A cysteine at the end of a helix, with an isoleucine and a glutamate just before it, marks a surface patch on the anti-sigma factor antagonist from Actinoplanes. The binder facing this patch is an antibody Fv.

Target sequence: MSFLHEYEGRYPQDDLAPLVMAVRDVDAVVALAGEIDMDNAAQVRQFLDGVLQREQPRNLVIDMGEVTFLGSAGIHALLHCHTNADRLGSRLEIQHIRPQIQQVLEICGVTDMFHVSV

Starting design: VH: EVQLVESGGGLVQPGGSLRLSCAASGFTFSEYFDNWVRQAPGKGLEWVSYILSSTGLTYYADSVKGRFTISRDNAKNSLYLQMNSLRAEDTAVYYCARAYLYEVGRLVAMLFAYWGQGTLVTVSS VL: DIVMTQSPLSLPVTPGEPASISCRSSQSFVQSDGKPYVDWYLQKPGQSPQLLIYLNSKRASGVPDRFSGSGSGTDFTLKISRVEAEDVGVYYCMQKRGGMTFGQGTRLEIK

Backbone model:
Amino acid sequence: MSFLHEYEGRYPQDDLAPLVMAVRDVDAVVALAGEIDMDNAAQVRQFLDGVLQREQPRNLVIDMGEVTFLGSAGIHALLHCHTNADRLGSRLEIQHIRPQIQQVLEICGVTDMFHVSV
Amino acid sequence: EVQLVESGGGLVQPGGSLRLSCAASGFTFSEYFDNWVRQAPGKGLEWVSYILSSTGLTYYADSVKGRFTISRDNAKNSLYLQMNSLRAEDTAVYYCARAYLYEVGRLVAMLFAYWGQGTLVTVSS
Amino acid sequence: DIVMTQSPLSLPVTPGEPASISCRSSQSFVQSDGKPYVDWYLQKPGQSPQLLIYLNSKRASGVPDRFSGSGSGTDFTLKISRVEAEDVGVYYCMQKRGGMTFGQGTRLEIK
Repeated sequence: MSFLHEYEGRYPQDDLAPLVMAVRDVDAVVALAGEIDMDNAAQVRQFLDGVLQREQPRNLVIDMGEVTFLGSAGIHALLHCHTNADRLGSRLEIQHIRPQIQQVLEICGVTDMFHVSV
Repeated sequence: EVQLVESGGGLVQPGGSLRLSCAASGFTFSEYFDNWVRQAPGKGLEWVSYILSSTGLTYYADSVKGRFTISRDNAKNSLYLQMNSLRAEDTAVYYCARAYLYEVGRLVAMLFAYWGQGTLVTVSS
Repeated sequence: DIVMTQSPLSLPVTPGEPASISCRSSQSFVQSDGKPYVDWYLQKPGQSPQLLIYLNSKRASGVPDRFSGSGSGTDFTLKISRVEAEDVGVYYCMQKRGGMTFGQGTRLEIK
């Protein structure tokens, strides 16, 4: 019987891609760039929570056009953001997601949690 | 050793209600998706619902949405399925299954790695 | 909803011979340009399902190398190079896009 200890796909970190987070306008647009993994997922969660609390937007838009990697910790961070947005009455939308990153959400079966747009 | 044990199945009339339980033990991971998957007699597997352990986020199959409610008691490490307005087509063995997100290369997969033994629900007049 | 269609539904096999099970999705409703993936489960008689293959071709822990999988587009295949008596059971493919969808199952039997 299998355990999830078959974590054979962990990449070695041979590049350090900085994470960038920025609010782009008053409609609570957050731009993310770089790789989102276990080293920075807590910072992503904290940043998004802060935007939601401070801005209390009708819509929170996460622009992921420059995100090049999304690991399991990153997916969990986005799911936490979805839950917090829903609790606060905000709608969460993901924009400009690269095809490889979108595929990660699709393979995990969590795409329906997010409104994904081009 | 990890274990998932379902209980609460039985015979119920159409329109009735039933609550299933799944007790988990021996697991060490903190973030996971608990699922219900059912199998009608002589038929294949049908996914019913999941709940994310860390946030309580839920997702349901269309066939049960509005009638079934998945929940967890984290202190008891227990998963529940409240089934209301039961129909004959809800007759099935109900399995609980614990899934994790698993990194493989630059991909992430949700793998249903652990299954209970199932509990039978029969909806019949 | 994506329908996963398996063939054959019943597969009698002589021990030692190969077996091949097909799974086809009703549409490639992938919002990305990427390759679609399925997982395979085996339900042995009287048992709950167990993970066999994931991401089309990766074997779960403890699964013998006589099991292999492949797929592209809407077509996915599970192969057993030499069937053994312990391989008896029902094989399900599973897709997780827009919900979780299993195929109807392929019953492998020893003839």

All structures and outcomes here come from computation, and none from experiment. Numbering is sequential along each chain. Binder residues are labelled heavy or light, and all others belong to the target. Each round mutates the working design, the best so far, and is compared with it.

Q: Round 1 changes heavy L to D at position 52 and heavy R to V at position 106. What follows?

A: The pair is computed to be strongly unfavorable. Originally, heavy L52 rests on L79, while heavy R106 forms a salt bridge with E35, hydrogen-bonds to the T68 backbone and touches F69. The variant has no reliable pose, perhaps because it puts charge beside a leucine and removes polar anchors.

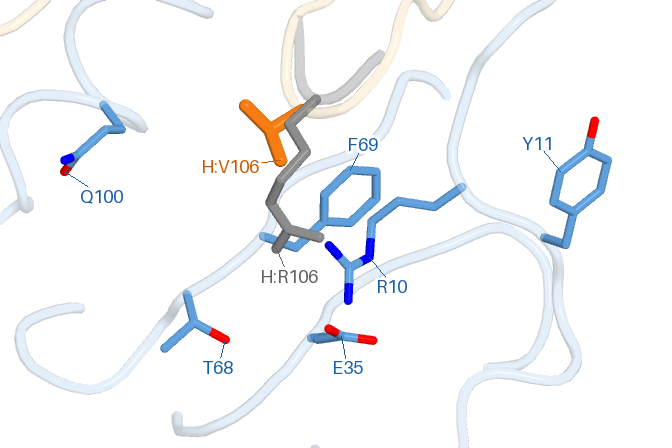
Heavy R to V at position 106, old side chain gray and new orange, with target E35, T68 and F69 in blue. In every panel, a dashed line is a polar contact in that particular model; the discussion ignores those that don't recur across predictions.

Q: What about round 2, with heavy F to I at position 33 and heavy E to S at position 103?

A: This is computed to be strongly unfavorable. Heavy F33 ordinarily covers L79 and V110, and heavy E103 hydrogen-bonds to both backbone and side chain of S72. Smaller replacements may fall short of these partners, but the complex cannot be modelled confidently.

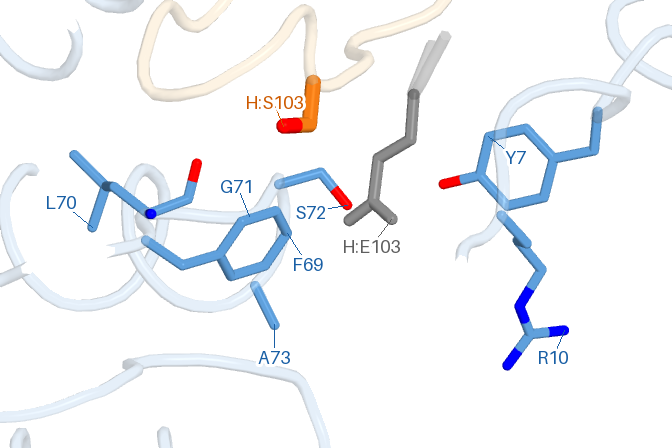
Heavy E to S at position 103, overlaid on the earlier pose near G71 and S72.

Q: Round 3 takes heavy L to G at position 57 and light S to G at position 61. How does it fare?

A: The glycines are computed to be highly unfavorable. Heavy position 57 loses its contact with M113, as does nearby heavy Y59. Light position 61 has no stable target contact either way, so uncovering M113 is the likelier cause.

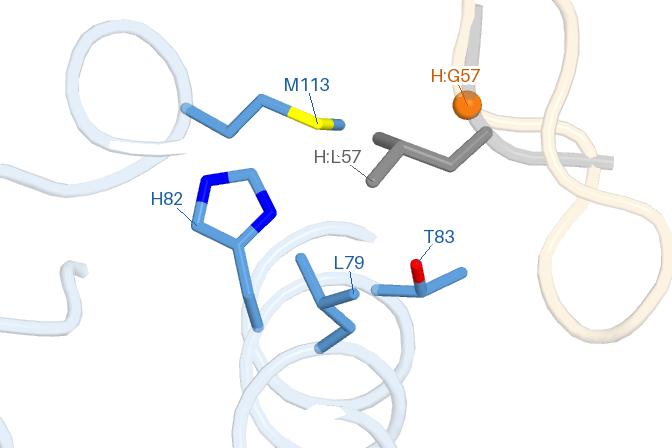
Heavy L to G at position 57, with L79, H82 and M113.

Q: What comes of round 4: heavy E to T at position 31, heavy L to F at position 52 and heavy Y to L at position 114?

A: Together they are computed to be unfavorable. Heavy F52 keeps L79 and adds H76, but heavy T31 only grazes H76, where the glutamate packed. Heavy position 114 stays outside the interface. These contacts do not clearly explain the loss.

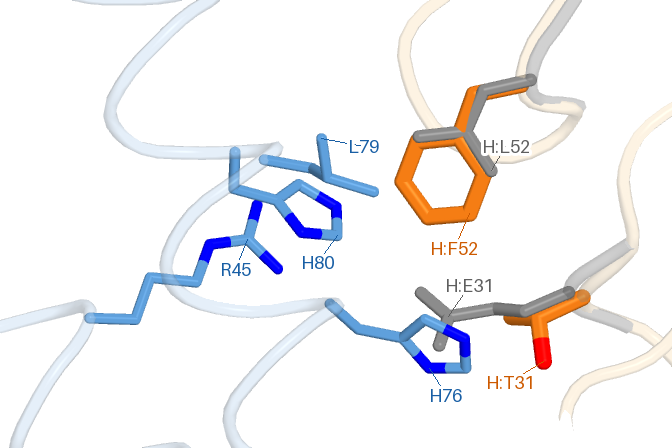
Heavy L to F at position 52 and E to T at position 31, near H76 and L79.

Q: Round 5 pairs heavy E to I at position 31 with heavy G to R at position 105. What is the effect?

A: It is computed to be strongly unfavorable. Heavy I31 still meets H76, while heavy R105 loses the glycine's faint touch on F69. The pose shifts, taking heavy L107 and light Y37 off I107 and ending heavy E103's packing against S72. Possibly the loop needs glycine's flexibility.

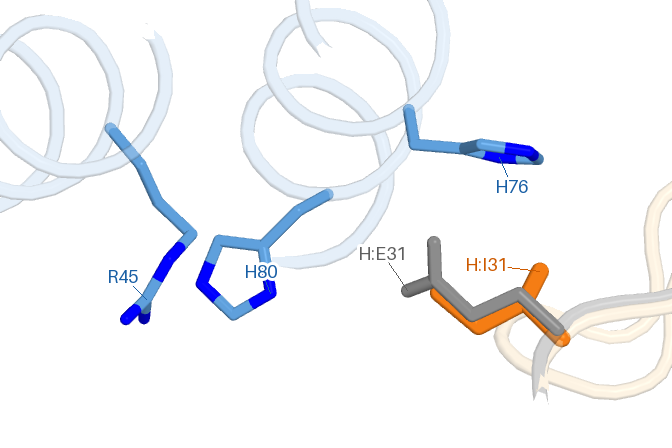
Heavy E to I at position 31, with H76 and H80.

Q: How does round 6 do, with heavy M to W at position 110, light S to Q at position 32 and light R to D at position 97?

A: The trio is computed to be very unfavorable. Beforehand, heavy M110 touches C108, light S32 hydrogen-bonds to E106, and light R97 lies against E106. No dependable pose emerges; tryptophan may crowd the cysteine, and aspartate may repel the glutamate.

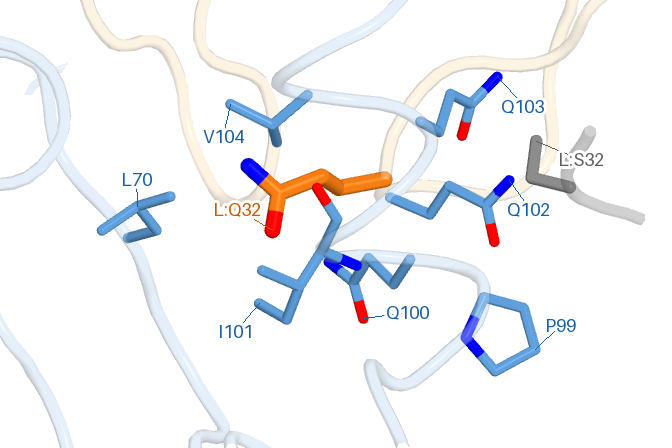
Light S to Q at position 32, overlaid on the earlier pose near P99, Q102 and Q103.

Q: Round 7 changes heavy L to H at position 52 and heavy Y to R at position 59. What follows?

A: The pair is computed to be favorable and enters the working design. Heavy H52 retains L79 and adds a hydrogen bond to H76. Heavy R59 trades tyrosine's hydrogen bond to D112 for a salt bridge, giving up M113. Heavy T55 and heavy L57 gain L79, though the threonine's bond to T83 goes. Either new polar pairing could account for the gain.

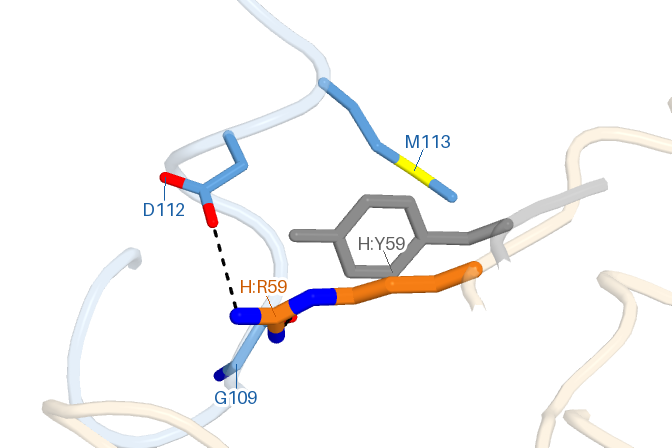
Heavy Y to R at position 59, with D112 and M113.

Q: What about round 8: heavy L to M at position 101, light D to Y at position 33 and light R to V at position 97?

A: This set is computed to be unfavorable. Heavy M101 keeps I75 and C108 but loses S72 and H76, and light V97 cannot keep the arginine's salt bridge to E106. Light Y33 gains Q102 and a backbone hydrogen bond to E106, apparently too little to compensate.

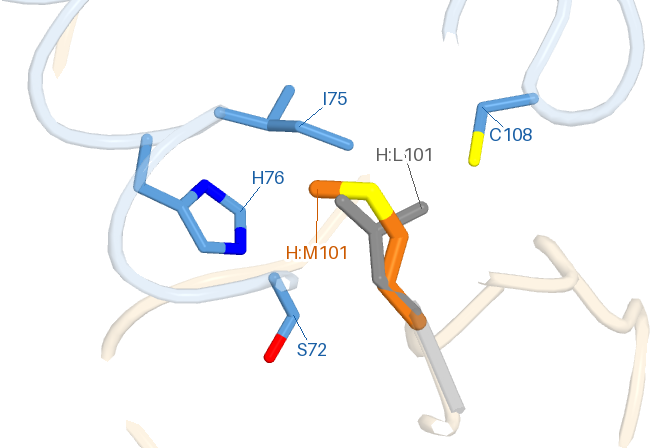
Heavy L to M at position 101, among S72, I75, H76 and C108.

Q: Round 9 combines heavy Y to K at position 32, heavy F to L at position 33, heavy L to F at position 101 and light Y to W at position 37. How does it fare?

A: The combination is computed to be strongly unfavorable. Heavy L33 loses L79 and V110, while heavy position 32 stays marginal. Heavy F101 exchanges S72 for V110 and light W37 adds Q103, but heavy L107 leaves I107 and heavy V108 leaves S72. The larger rings may displace their neighbors.

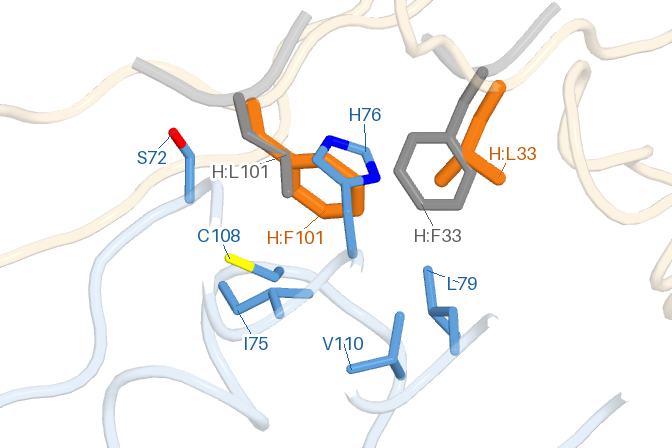
Heavy L to F at position 101 and F to L at position 33, with I75, L79 and V110.

Q: What results in round 10 from heavy L to S at position 101 and heavy R to A at position 106?

A: The outcome is computed to be highly unfavorable. Heavy S101 hydrogen-bonds to S72 and H76 but abandons I75 and C108. Heavy A106 loses the links to E35 and T68, and heavy E103 drops a bond to S72. The new hydrogen bonds seem a poor exchange for these losses.

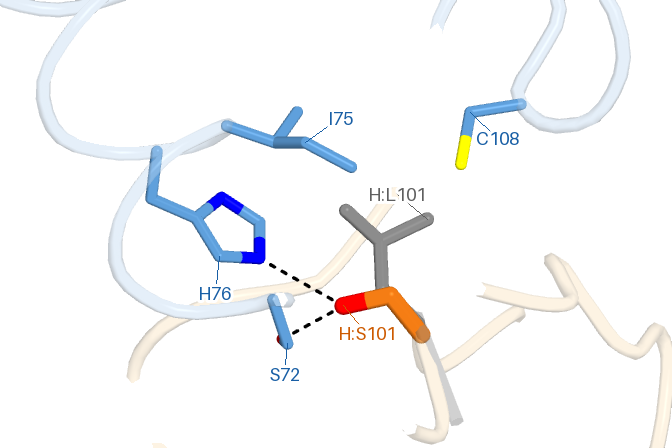
Heavy L to S at position 101, with S72, I75, H76 and C108.

Q: Round 11 mutates only the heavy chain: H to L at position 52, R to Y at position 59, E to D at position 103 and R to G at position 106. What is the effect?

A: It is computed to be unfavorable. The two reversions remove the H76 hydrogen bond and D112 salt bridge, and heavy G106 releases E35 and T68. Heavy D103 preserves the bonds to S72, making it the least likely cause.

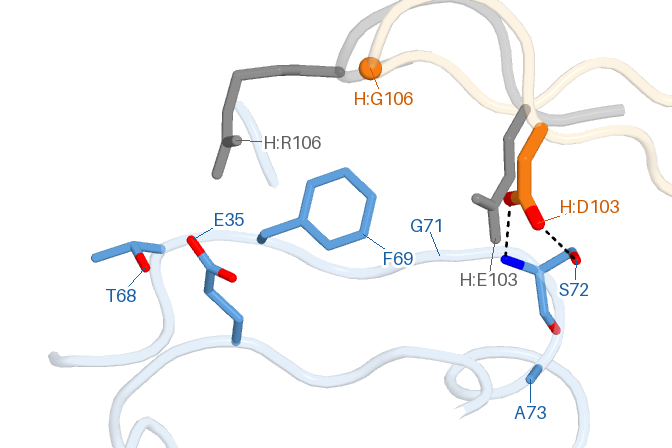
Heavy E to D at position 103 and R to G at position 106, near E35, F69 and S72.

Q: How does round 12 do, with heavy L to F at position 107, light K to T at position 96 and light R to L at position 97?

A: These are computed to be strongly unfavorable. Heavy F107 loses I107, and light L97 touches E106 without a salt bridge. Light T96 engages I107, which the lysine only brushed, but heavy-chain contacts with V110, G109 and T83 disappear, suggesting a disturbance across the site.

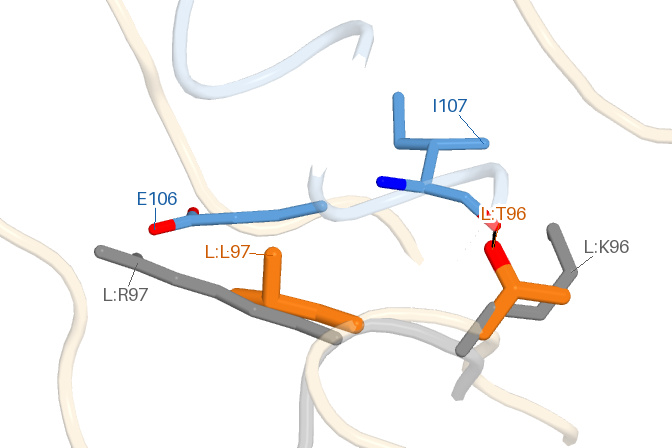
Light K to T at position 96 and R to L at position 97 beside E106 and I107, with the old binder overlaid on the new pose.

Q: Round 13 brings heavy S to D at position 30, heavy L to M at position 57, heavy E to D at position 103 and light G to V at position 34. What happens?

A: The set is computed to be favorable, and all four carry forward. Heavy M57 keeps L79, H82 and M113, heavy D103 keeps the S72 bonds, and heavy position 30 remains off the target. Light V34 packs against Q103, which glycine hardly reached, while light Y37 gains Q103 and light L55 gains I107. Closer light-chain packing is a plausible reason.

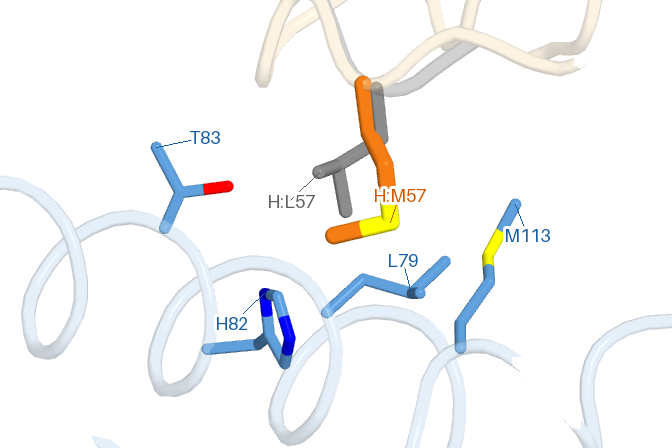
Heavy L to M at position 57, with L79, H82 and M113.

Q: What comes of round 14's heavy-chain mutations: H to L at position 52, M to L at position 57, R to Y at position 59 and A to V at position 109?

A: Jointly they are computed to be unfavorable. Heavy L52 loses H76, heavy L57 retains only M113, and heavy Y59 reduces the D112 salt bridge to a hydrogen bond. Firmer contact between heavy V109 and I107 apparently cannot offset this.

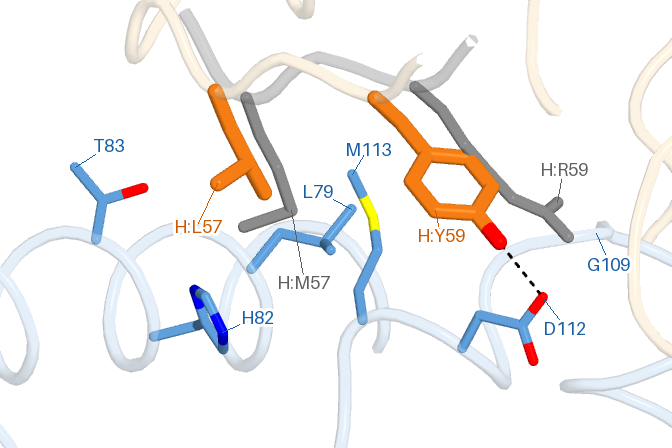
Heavy M to L at position 57 and R to Y at position 59, near H82, D112 and M113.

Q: Round 15 takes heavy Y to K at position 50, heavy T to N at position 55 and light V to P at position 38. How does it fare?

A: This variant is computed to be favorable and becomes the working design. Heavy K50 keeps tyrosine's contacts with the G109 backbone and M113, and takes over the D112 salt bridge from heavy R59. Heavy N55 largely gives up the threonine's packing on L79, H80 and T83, and light position 38 has no stable contact. Heavy F33 gains H76 and M113. The lysine may drive the improvement, but it is never tested alone.

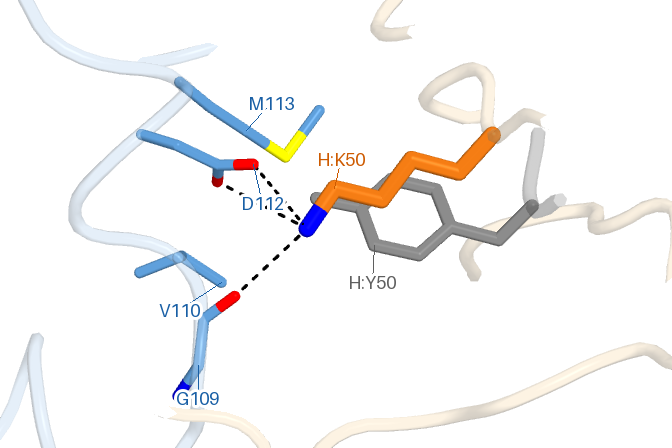
Heavy Y to K at position 50, with G109, D112 and M113.

The best design carries the mutations of rounds 7, 13 and 15. It is computed to be far more favorable than the start, with a confidently predicted interface.

Final design: VH: EVQLVESGGGLVQPGGSLRLSCAASGFTFDEYFDNWVRQAPGKGLEWVSKIHSSNGMTRYADSVKGRFTISRDNAKNSLYLQMNSLRAEDTAVYYCARAYLYDVGRLVAMLFAYWGQGTLVTVSS VL: DIVMTQSPLSLPVTPGEPASISCRSSQSFVQSDVKPYPDWYLQKPGQSPQLLIYLNSKRASGVPDRFSGSGSGTDFTLKISRVEAEDVGVYYCMQKRGGMTFGQGTRLEIK

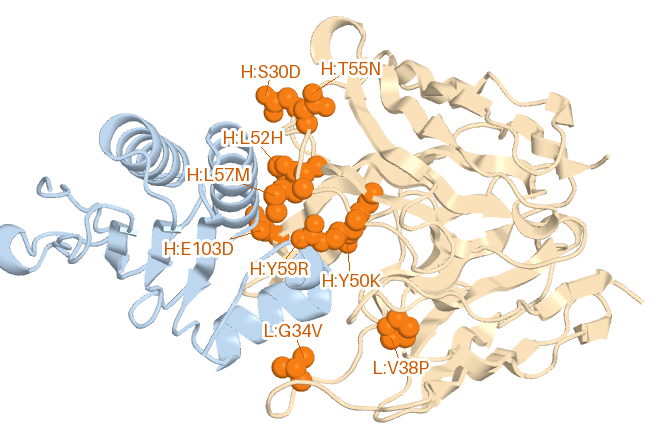
The whole final complex, target pale blue and binder pale orange, with side chains that differ from the start as orange spheres.

The predictions favor a hydrophobic center: heavy F33 over L79 and V110, heavy L101 and heavy V108 over I75 and C108, heavy M110 against C108, and heavy L107 and light Y37 against I107. Nonpolar side chains at heavy 57 and light 34 extend the packing to M113 and Q103.

Around that center they favor matched polar groups: histidine at heavy 52 for H76, a carboxylate at heavy 103 for S72, arginine at heavy 106 for the T68 backbone, and positive charges at heavy 50 and 59 near D112 and at light 97 near E106. They argue against enlarging or shrinking the central side chains, trimming heavy 57 to glycine, or removing arginine from heavy 106 or light 97. Since every round changes several residues, each single-position preference remains an inference.